User: A loop tryptophan stands out at this site on RNA pyrophosphohydrolase from a Rhodospirillaceae bacterium. What suits a 66-residue minibinder here?

Target: MVTDLYRSGVGIMLLNTERRILMGKRIGVESRAWQMPQGGIDECEDPQSAAVRELLEEVGTDKIEILGVSKSWLRYDLPGNMAATSWNGKYKGQRQKWFAMMFTGLDSDINLYTSEHPEFEEWAWMEPEKCLQEIIDFKKLLYRSVFKEFAKFLSS

Starting binder: MRRRRRADEYRRRVLEFAQEFLEALLGLRDDPAGSQARIEAVSEQPPDDNMRFAALEIAYARLEEQ

Backbone model:
Amino acid sequence: MVTDLYRSGVGIMLLNTERRILMGKRIGVESRAWQMPQGGIDECEDPQSAAVRELLEEVGTDKIEILGVSKSWLRYDLPGNMAATSWNGKYKGQRQKWFAMMFTGLDSDINLYTSEHPEFEEWAWMEPEKCLQEIIDFKKLLYRSVFKEFAKFLSS
Amino acid sequence: MRRRRRADEYRRRVLEFAQEFLEALLGLRDDPAGSQARIEAVSEQPPDDNMRFAALEIAYARLEEQ
């Protein structure tokens, strides 16, 4: 029932040794365009496999160690009621399992163009507060929930 | 393989759908019924849910920039 209103996906909070978070700048958006890597879960795919696959597709590396996974599915809604009617109500938003990961590679391992379906055109390491400033408004509550869930992996 | 060429084509298609969604969303105030019908028609055009959702999110982000 819930899955009929929310696209099932994963999100990745990738940390470097300075406890900064990997953000990518989405194609086609100029302001508040930055986000953490995320993507849909394929049919018959478990969430952890989806997270590693999405990271590899969007960021170009799997040199990571998993630190933790969110206990529950975290959700966000698309703005306005029009999203709910655009597809006979199928898309209210996304529900996502989130994975905290430690990057074990070098910045030179990051490659935004390893897949045929790129999401990002730029990338940066950002402090959590900067992440909240740079994410689109309708995802800010999700990001606060992610940072609260994974507070033990952040320096503050 | 020409991965960059296919990636550029994917990007172009997502942005084209995002533009069509955005134009329909901008019309909602002045022509709600016509704009709703256009949103429904555009929603059926992307070949899969991944592209559709990507285009919708870009459209909404651009709408908020207006």
């Amino acid at each position: 029932m819930v899955t009929d209103l929310y696209r099932s996906g994963v999100g990745i909070m990738l940390l470097n040794t300075e406890r900064r978070i990997l953000m990518g700048k989405r194609i086609g958006v100029e302001s508040r365009a930055w986000q953490m890597p995320q993507g849909g879960i394929d049919e018959c795919e478990d969430p952890q496999s989806a997270a590693v696959r999405e990271l590899l597709e969007e960021v170009g590396t799997d040199k990571i160690e998993i630190l933790g996974v969110s206990k529950s599915w975290l959700r966000y809604d698309l703005p306005g009621n029009m999203a709910a009617t655009s597809w006979n109500g199928k898309y209210k938003g996304q529900r996502q399992k989130w994975f905290a990961m430690m990057f074990t590679g070098l910045d030179s391992d990051i490659n935004l163009y390893t897949s045929e379906h790129p999401e990002f055109e730029e990338w940066a390491w950002m402090e959590p507060e900067k992440c909240l400033q740079e994410i689109i408004d309708f995802k800010k509550l999700l990001y606060r929930s992610v940072f609260k869930e994974f507070a033990k992996f952040l320096s503050s | 393989m020409r991965r960059r060429r296919r990636a550029d084509e994917y990007r172009r298609r997502v942005l084209e759908f995002a533009q069509e969604f955005l134009e329909a969303l901008l019309g909602l105030r002045d022509d709600p019924a016509g704009s709703q019908a256009r949103i429904e028609a555009v929603s059926e055009q992307p070949p899969d849910d991944n592209m559709r959702f990507a285009a919708l999110e870009i459209a909404y982000a651009r709408l908020e920039e207006q």

Advisor: Every structure and binding effect here, however believable, is computed rather than measured. Each step alters the reference, the best binder so far. Substituted residues are the binder's, and the residues they touch are the target's.

User: What about F53->W and Y60->L in helix 3? F53 lies against target R7, L78, Y91, G93 and Q94, and Y60 against L78, P79 and F138.

Advisor: The pair is predicted to improve binding and becomes the reference. W53 keeps those partners, reaches W87 and hydrogen-bonds to Y76, while L60 trades L78 for M82. The larger indole probably fills the pocket better, though either substitution could contribute.

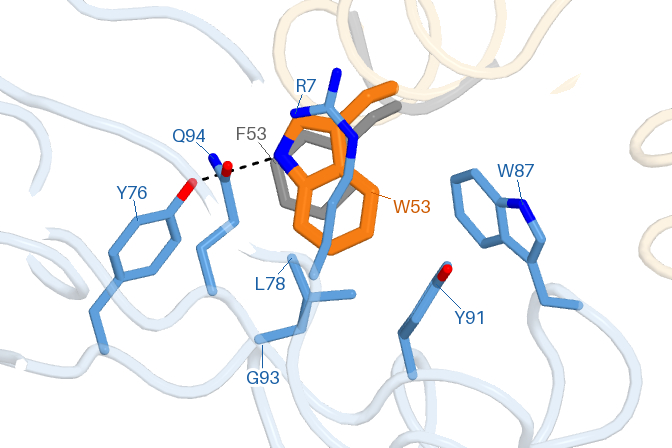
F53->W, old side chain gray and new orange, with target residues including Y76, W87 and Y91 in blue. The close-ups each come from a single predicted structure, whose polar contacts are dashed; some don't hold up in repeat predictions, and the text doesn't count them.

User: And E57->Q with R62->L? E57 forms salt bridges with target R26 and K139, and R62 hydrogen-bonds to the G28 backbone.

Advisor: Predicted binding is weaker. Q57 hydrogen-bonds to Y76 and K139 but has no charge, and L62 rests on V29 without the backbone bond. Either polar loss may matter.

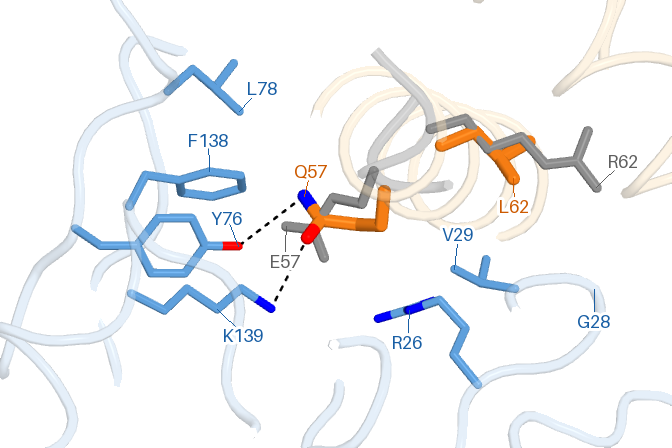
E57->Q and R62->L near target R26, G28, V29 and K139.

User: M1->Q and A54->Q? M1 has no steady partner, and A54 grazes target R26.

Advisor: This design is predicted to bind more tightly and is carried forward. Q1 stays free, while Q54 reaches the P118 backbone with a hydrogen bond, making it the likelier contributor.

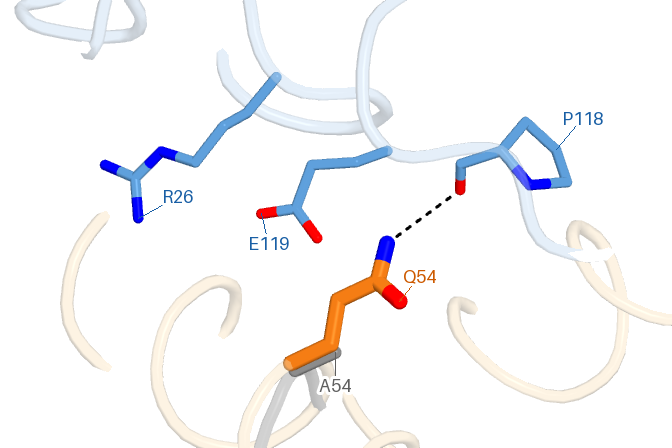
A54->Q beside target R26, P118 and E119.

User: What about Y10->R with R62->E? Y10, in helix 1, lies on target H117 and P118, and R62 bonds to G28.

Advisor: That brings a large predicted loss. R10 touches I27, bonds to the P118 backbone and pairs with E119, but E62 has no steady partner. The new salt bridge apparently cannot repay the lost aromatic packing and G28 bond.

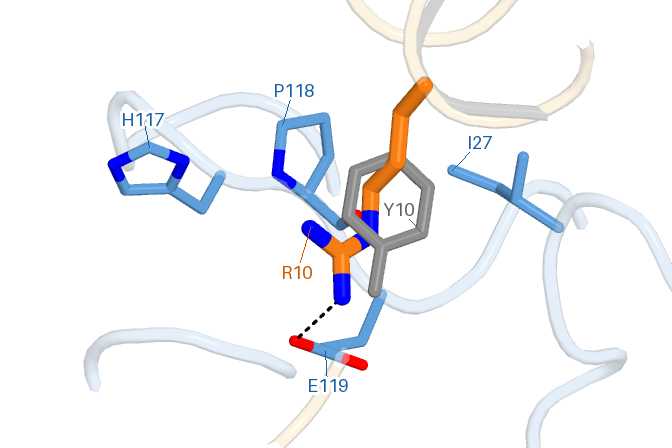
Y10->R near target I27, H117, P118 and E119, with the old binder laid onto the new pose.

User: R6->I and D49->P? R6 forms a salt bridge with target E116, and D49, in helix 3, touches W87.

Advisor: Predicted binding is about the same, so the reference stays. I6 still lies against E116, and P49 only brushes W87. The salt bridge seems dispensable.

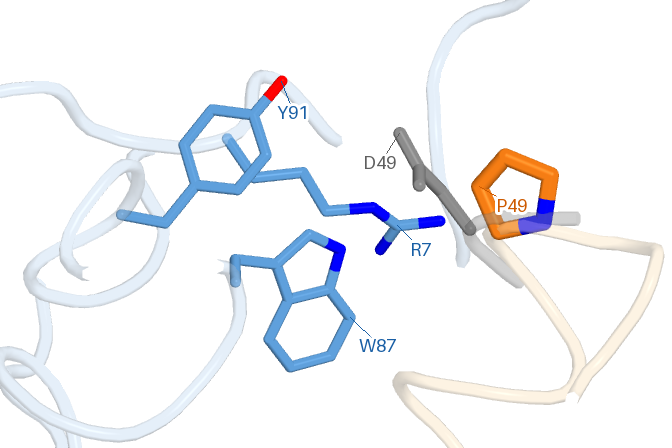
D49->P near target R7, W87 and Y91.

User: How about Q36->R with D49->E? Q36, in helix 2, rests on target T85, and D49 on W87.

Advisor: Expected affinity hardly moves. R36 keeps T85, while E49 meets Y91 and forms a salt bridge with R7. The cost of shedding water may cancel that attraction.

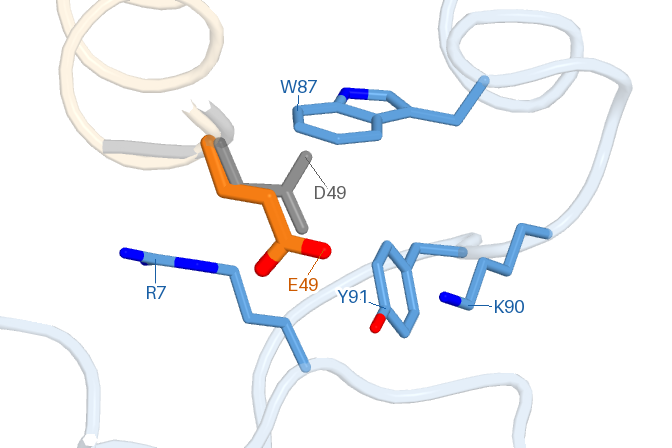
D49->E among target R7, W87, K90 and Y91.

User: And L15->T with Q36->T? L15, in helix 1, touches target I27, and Q36 touches T85.

Advisor: This step is predicted to impair binding. Both threonines scarcely reach those partners, suggesting they are too short to maintain the packing.

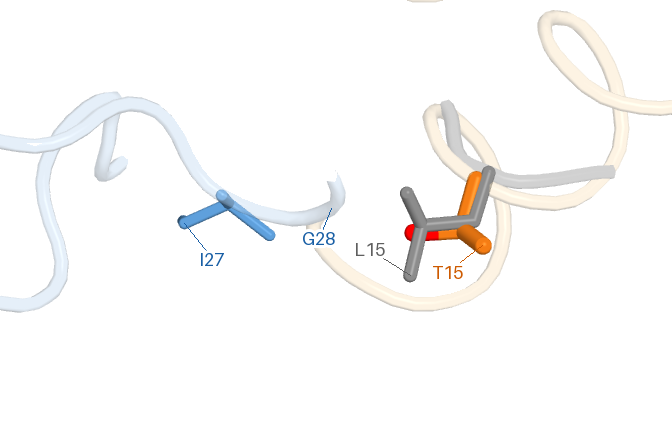
L15->T beside target I27 and G28.

User: R3->H and A61->L? R3, in the opening loop, contacts target T114 and E116, and A61 sits against V29.

Advisor: They are expected to reduce affinity. H3 adds backbone bonds to T114 and S115, and L61 adds R26, A33 and I136, but binder I58 and R62 lose packing on V29 and G28. Leucine's bulk may push helix 3 off that loop.

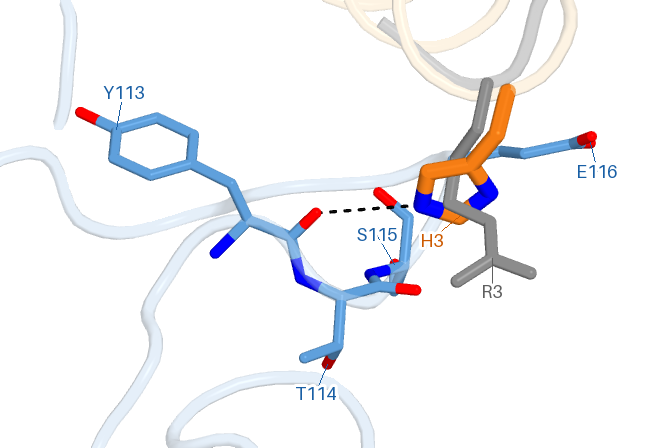
R3->H along target Y113, T114, S115 and E116.

User: What of Q36->L with E64->N? Q36 touches target T85, and E64 lies on I136, near the similarly charged D137.

Advisor: The predicted effect is neutral. L36 keeps T85, and N64 just grazes D137. Relief of repulsion may be offset by lost packing.

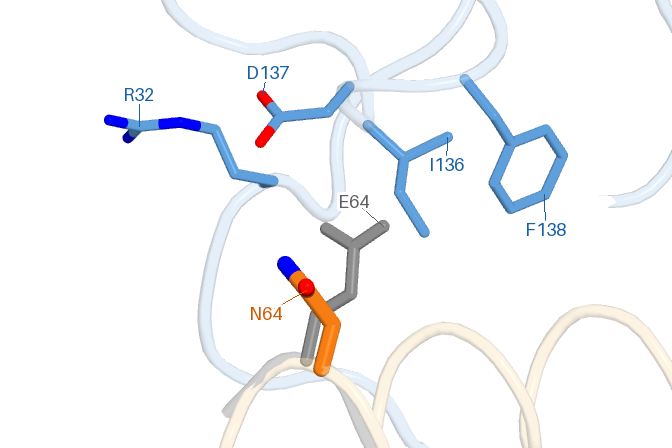
E64->N near target I136, D137 and F138.

User: D49->S and R52->Y? Both existing residues lean on target W87.

Advisor: Predicted binding is essentially unchanged. S49 hydrogen-bonds to R7, Y52 skims S86, and binder W53 loses its Y76 bond and W87 contact. The new bond may compensate.

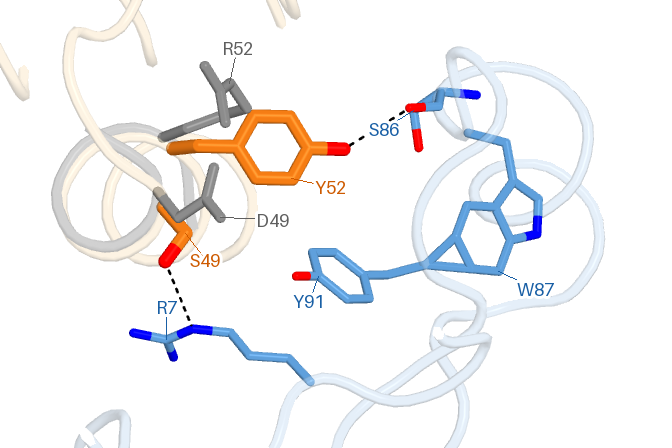
D49->S and R52->Y near target R7, S86 and W87.

User: And R3->Y with E57->G? R3 touches target T114 and E116, while E57 engages R26, K139, Y76 and F138.

Advisor: The variant is predicted to bind more weakly. Y3 keeps only E116, and G57 offers just a backbone bond to R26. As with glutamine there, removing the acid from basic surroundings is a plausible cause.

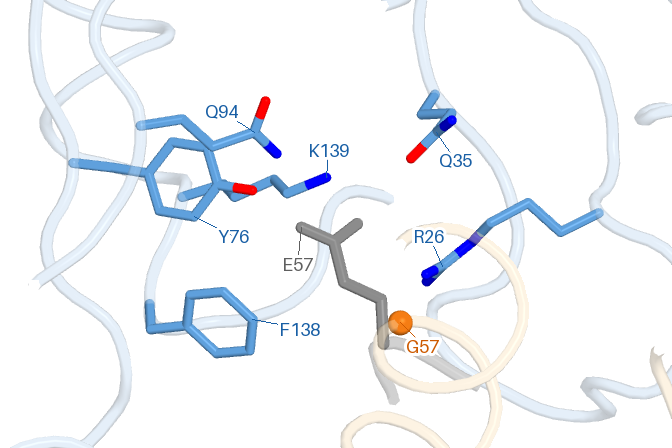
E57->G among target R26, Y76, F138 and K139.

User: Q54->E and L56->A? Q54 bonds to the target's P118 backbone, and L56 rests on W87.

Advisor: This is a predicted loss. E54 loses the bond, presumably because a carboxylate cannot donate hydrogen to a backbone carbonyl. A56 still touches W87 but offers less nonpolar surface.

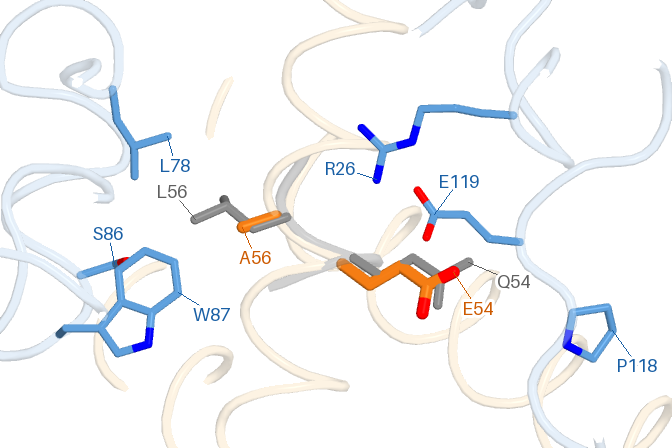
Q54->E and L56->A near target W87, P118 and E119.

User: What about R3->Y paired with D49->Y? R3 meets target T114 and E116, and D49 meets W87.

Advisor: Weaker binding is predicted. Y3 again loses T114, while Y49 spreads over R7, W87 and Y91. Both steps containing Y3 lose ground, but neither isolates it, and the contacts give no clear explanation.

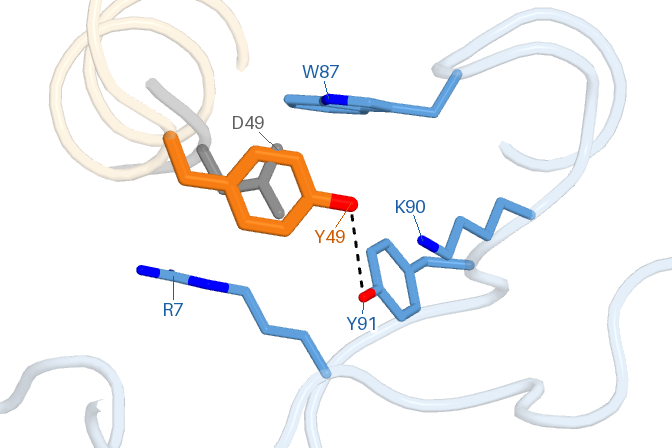
D49->Y beside target R7, W87 and Y91.

User: W53->T with L60->Y? W53 occupies the pocket around target Y76, W87 and Y91, and L60 touches P79, M82 and F138.

Advisor: Predicted binding is far weaker. The binder shifts, T53 contacts only W87, and Y60 moves to N81 and M82. Since the starting binder accommodates Y60, losing the large ring at position 53 is the likelier cause.

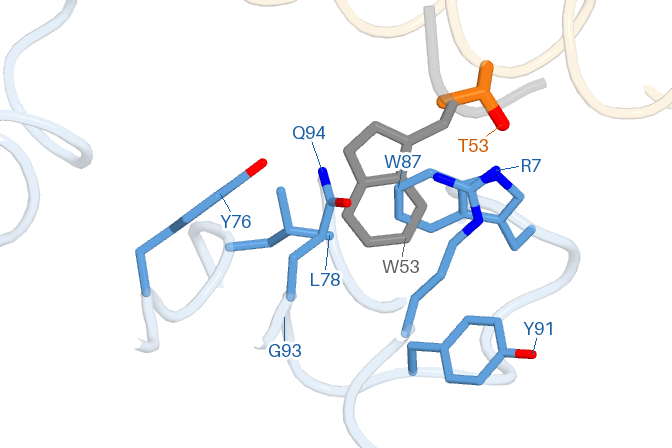
W53->T among target R7, Y76, L78, W87 and Y91.

User: And R11->A with L56->D? R11, in helix 1, lies against target I27, and L56 against W87.

Advisor: They are expected to reduce affinity sharply. No reliable binding arrangement emerges, so the new contacts are unknown. A charge at a nonpolar contact could be costly, as could shortening R11.

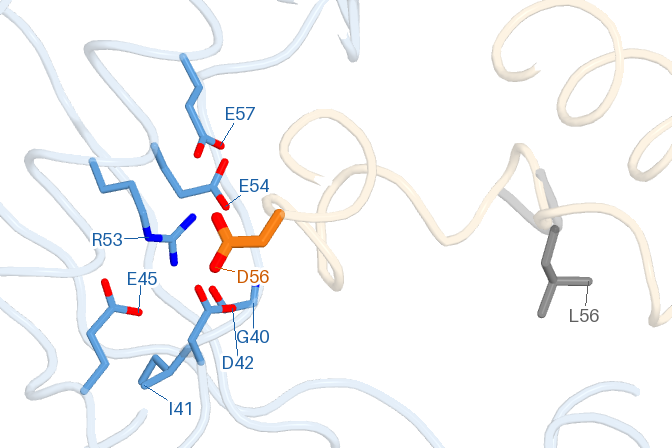
L56->D, with the variant laid onto the earlier design's pose, and target residues including G40, I41, D42 and E45.

User: R3->Q and Q36->N? R3 contacts target T114 and E116, and Q36 contacts T85.

Advisor: No real change in affinity is predicted. Q3 bonds to the T114 backbone and N36 keeps T85, so these polar replacements seem tolerated.

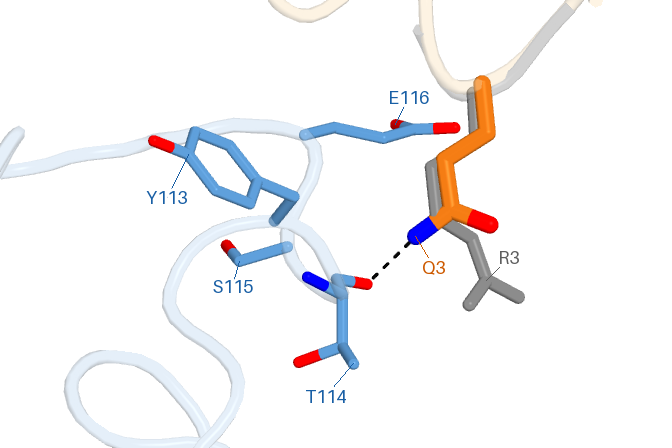
R3->Q along target Y113, T114, S115 and E116.

User: How about R4->S with R6->K? R4, in the loop, has no steady partner, and R6 forms its salt bridge with target E116.

Advisor: This is a predicted gain and becomes the reference. S4 grazes E116, and K6 touches it without the salt bridge. Binder Q1 and R3 now reach Y113, and R3 also meets P118, although binder E57 loses its bridge to R26. The opening loop may settle better, but neither substitution is tested alone.

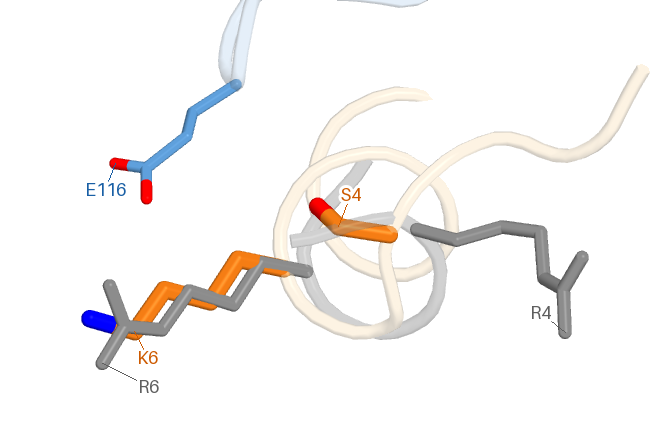
R6->K and R4->S beside target E116.

User: Which design comes out best overall?

Advisor: That one, carrying M1->Q, R4->S, R6->K, F53->W, A54->Q and Y60->L. It has a confidently modelled interface and is predicted to bind far more tightly than the start.

Final binder: QRRSRKADEYRRRVLEFAQEFLEALLGLRDDPAGSQARIEAVSEQPPDDNMRWQALEIALARLEEQ

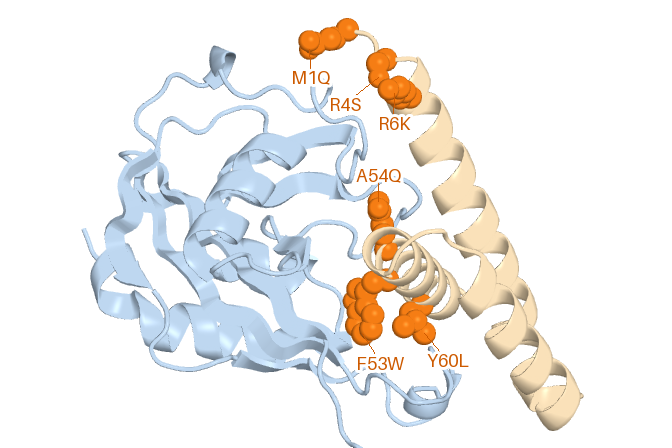
The final complex, with the target pale blue, the binder pale orange and side chains that differ from the start as orange spheres.

User: So what does this target want from a binder?

Advisor: The predictions favor an interface centered on helix 3: a large aromatic at 53 for the pocket beside target W87, a hydrogen-bond donor at 54 for the P118 backbone, and an acid at 57 facing K139 and Y76. Around these they favor leucines at binder positions 56 and 60, a small residue at 61 and arginine at 62. Binder Y10, R11 and L15 appear worth keeping, while positions 36 and 49 accept several side chains.

The substitutions come in pairs, so these preferences are inferences. They argue against emptying the aromatic pocket, neutralizing binder E57, placing acids at 54, 56 or 62, and adding bulk merely to make more contacts.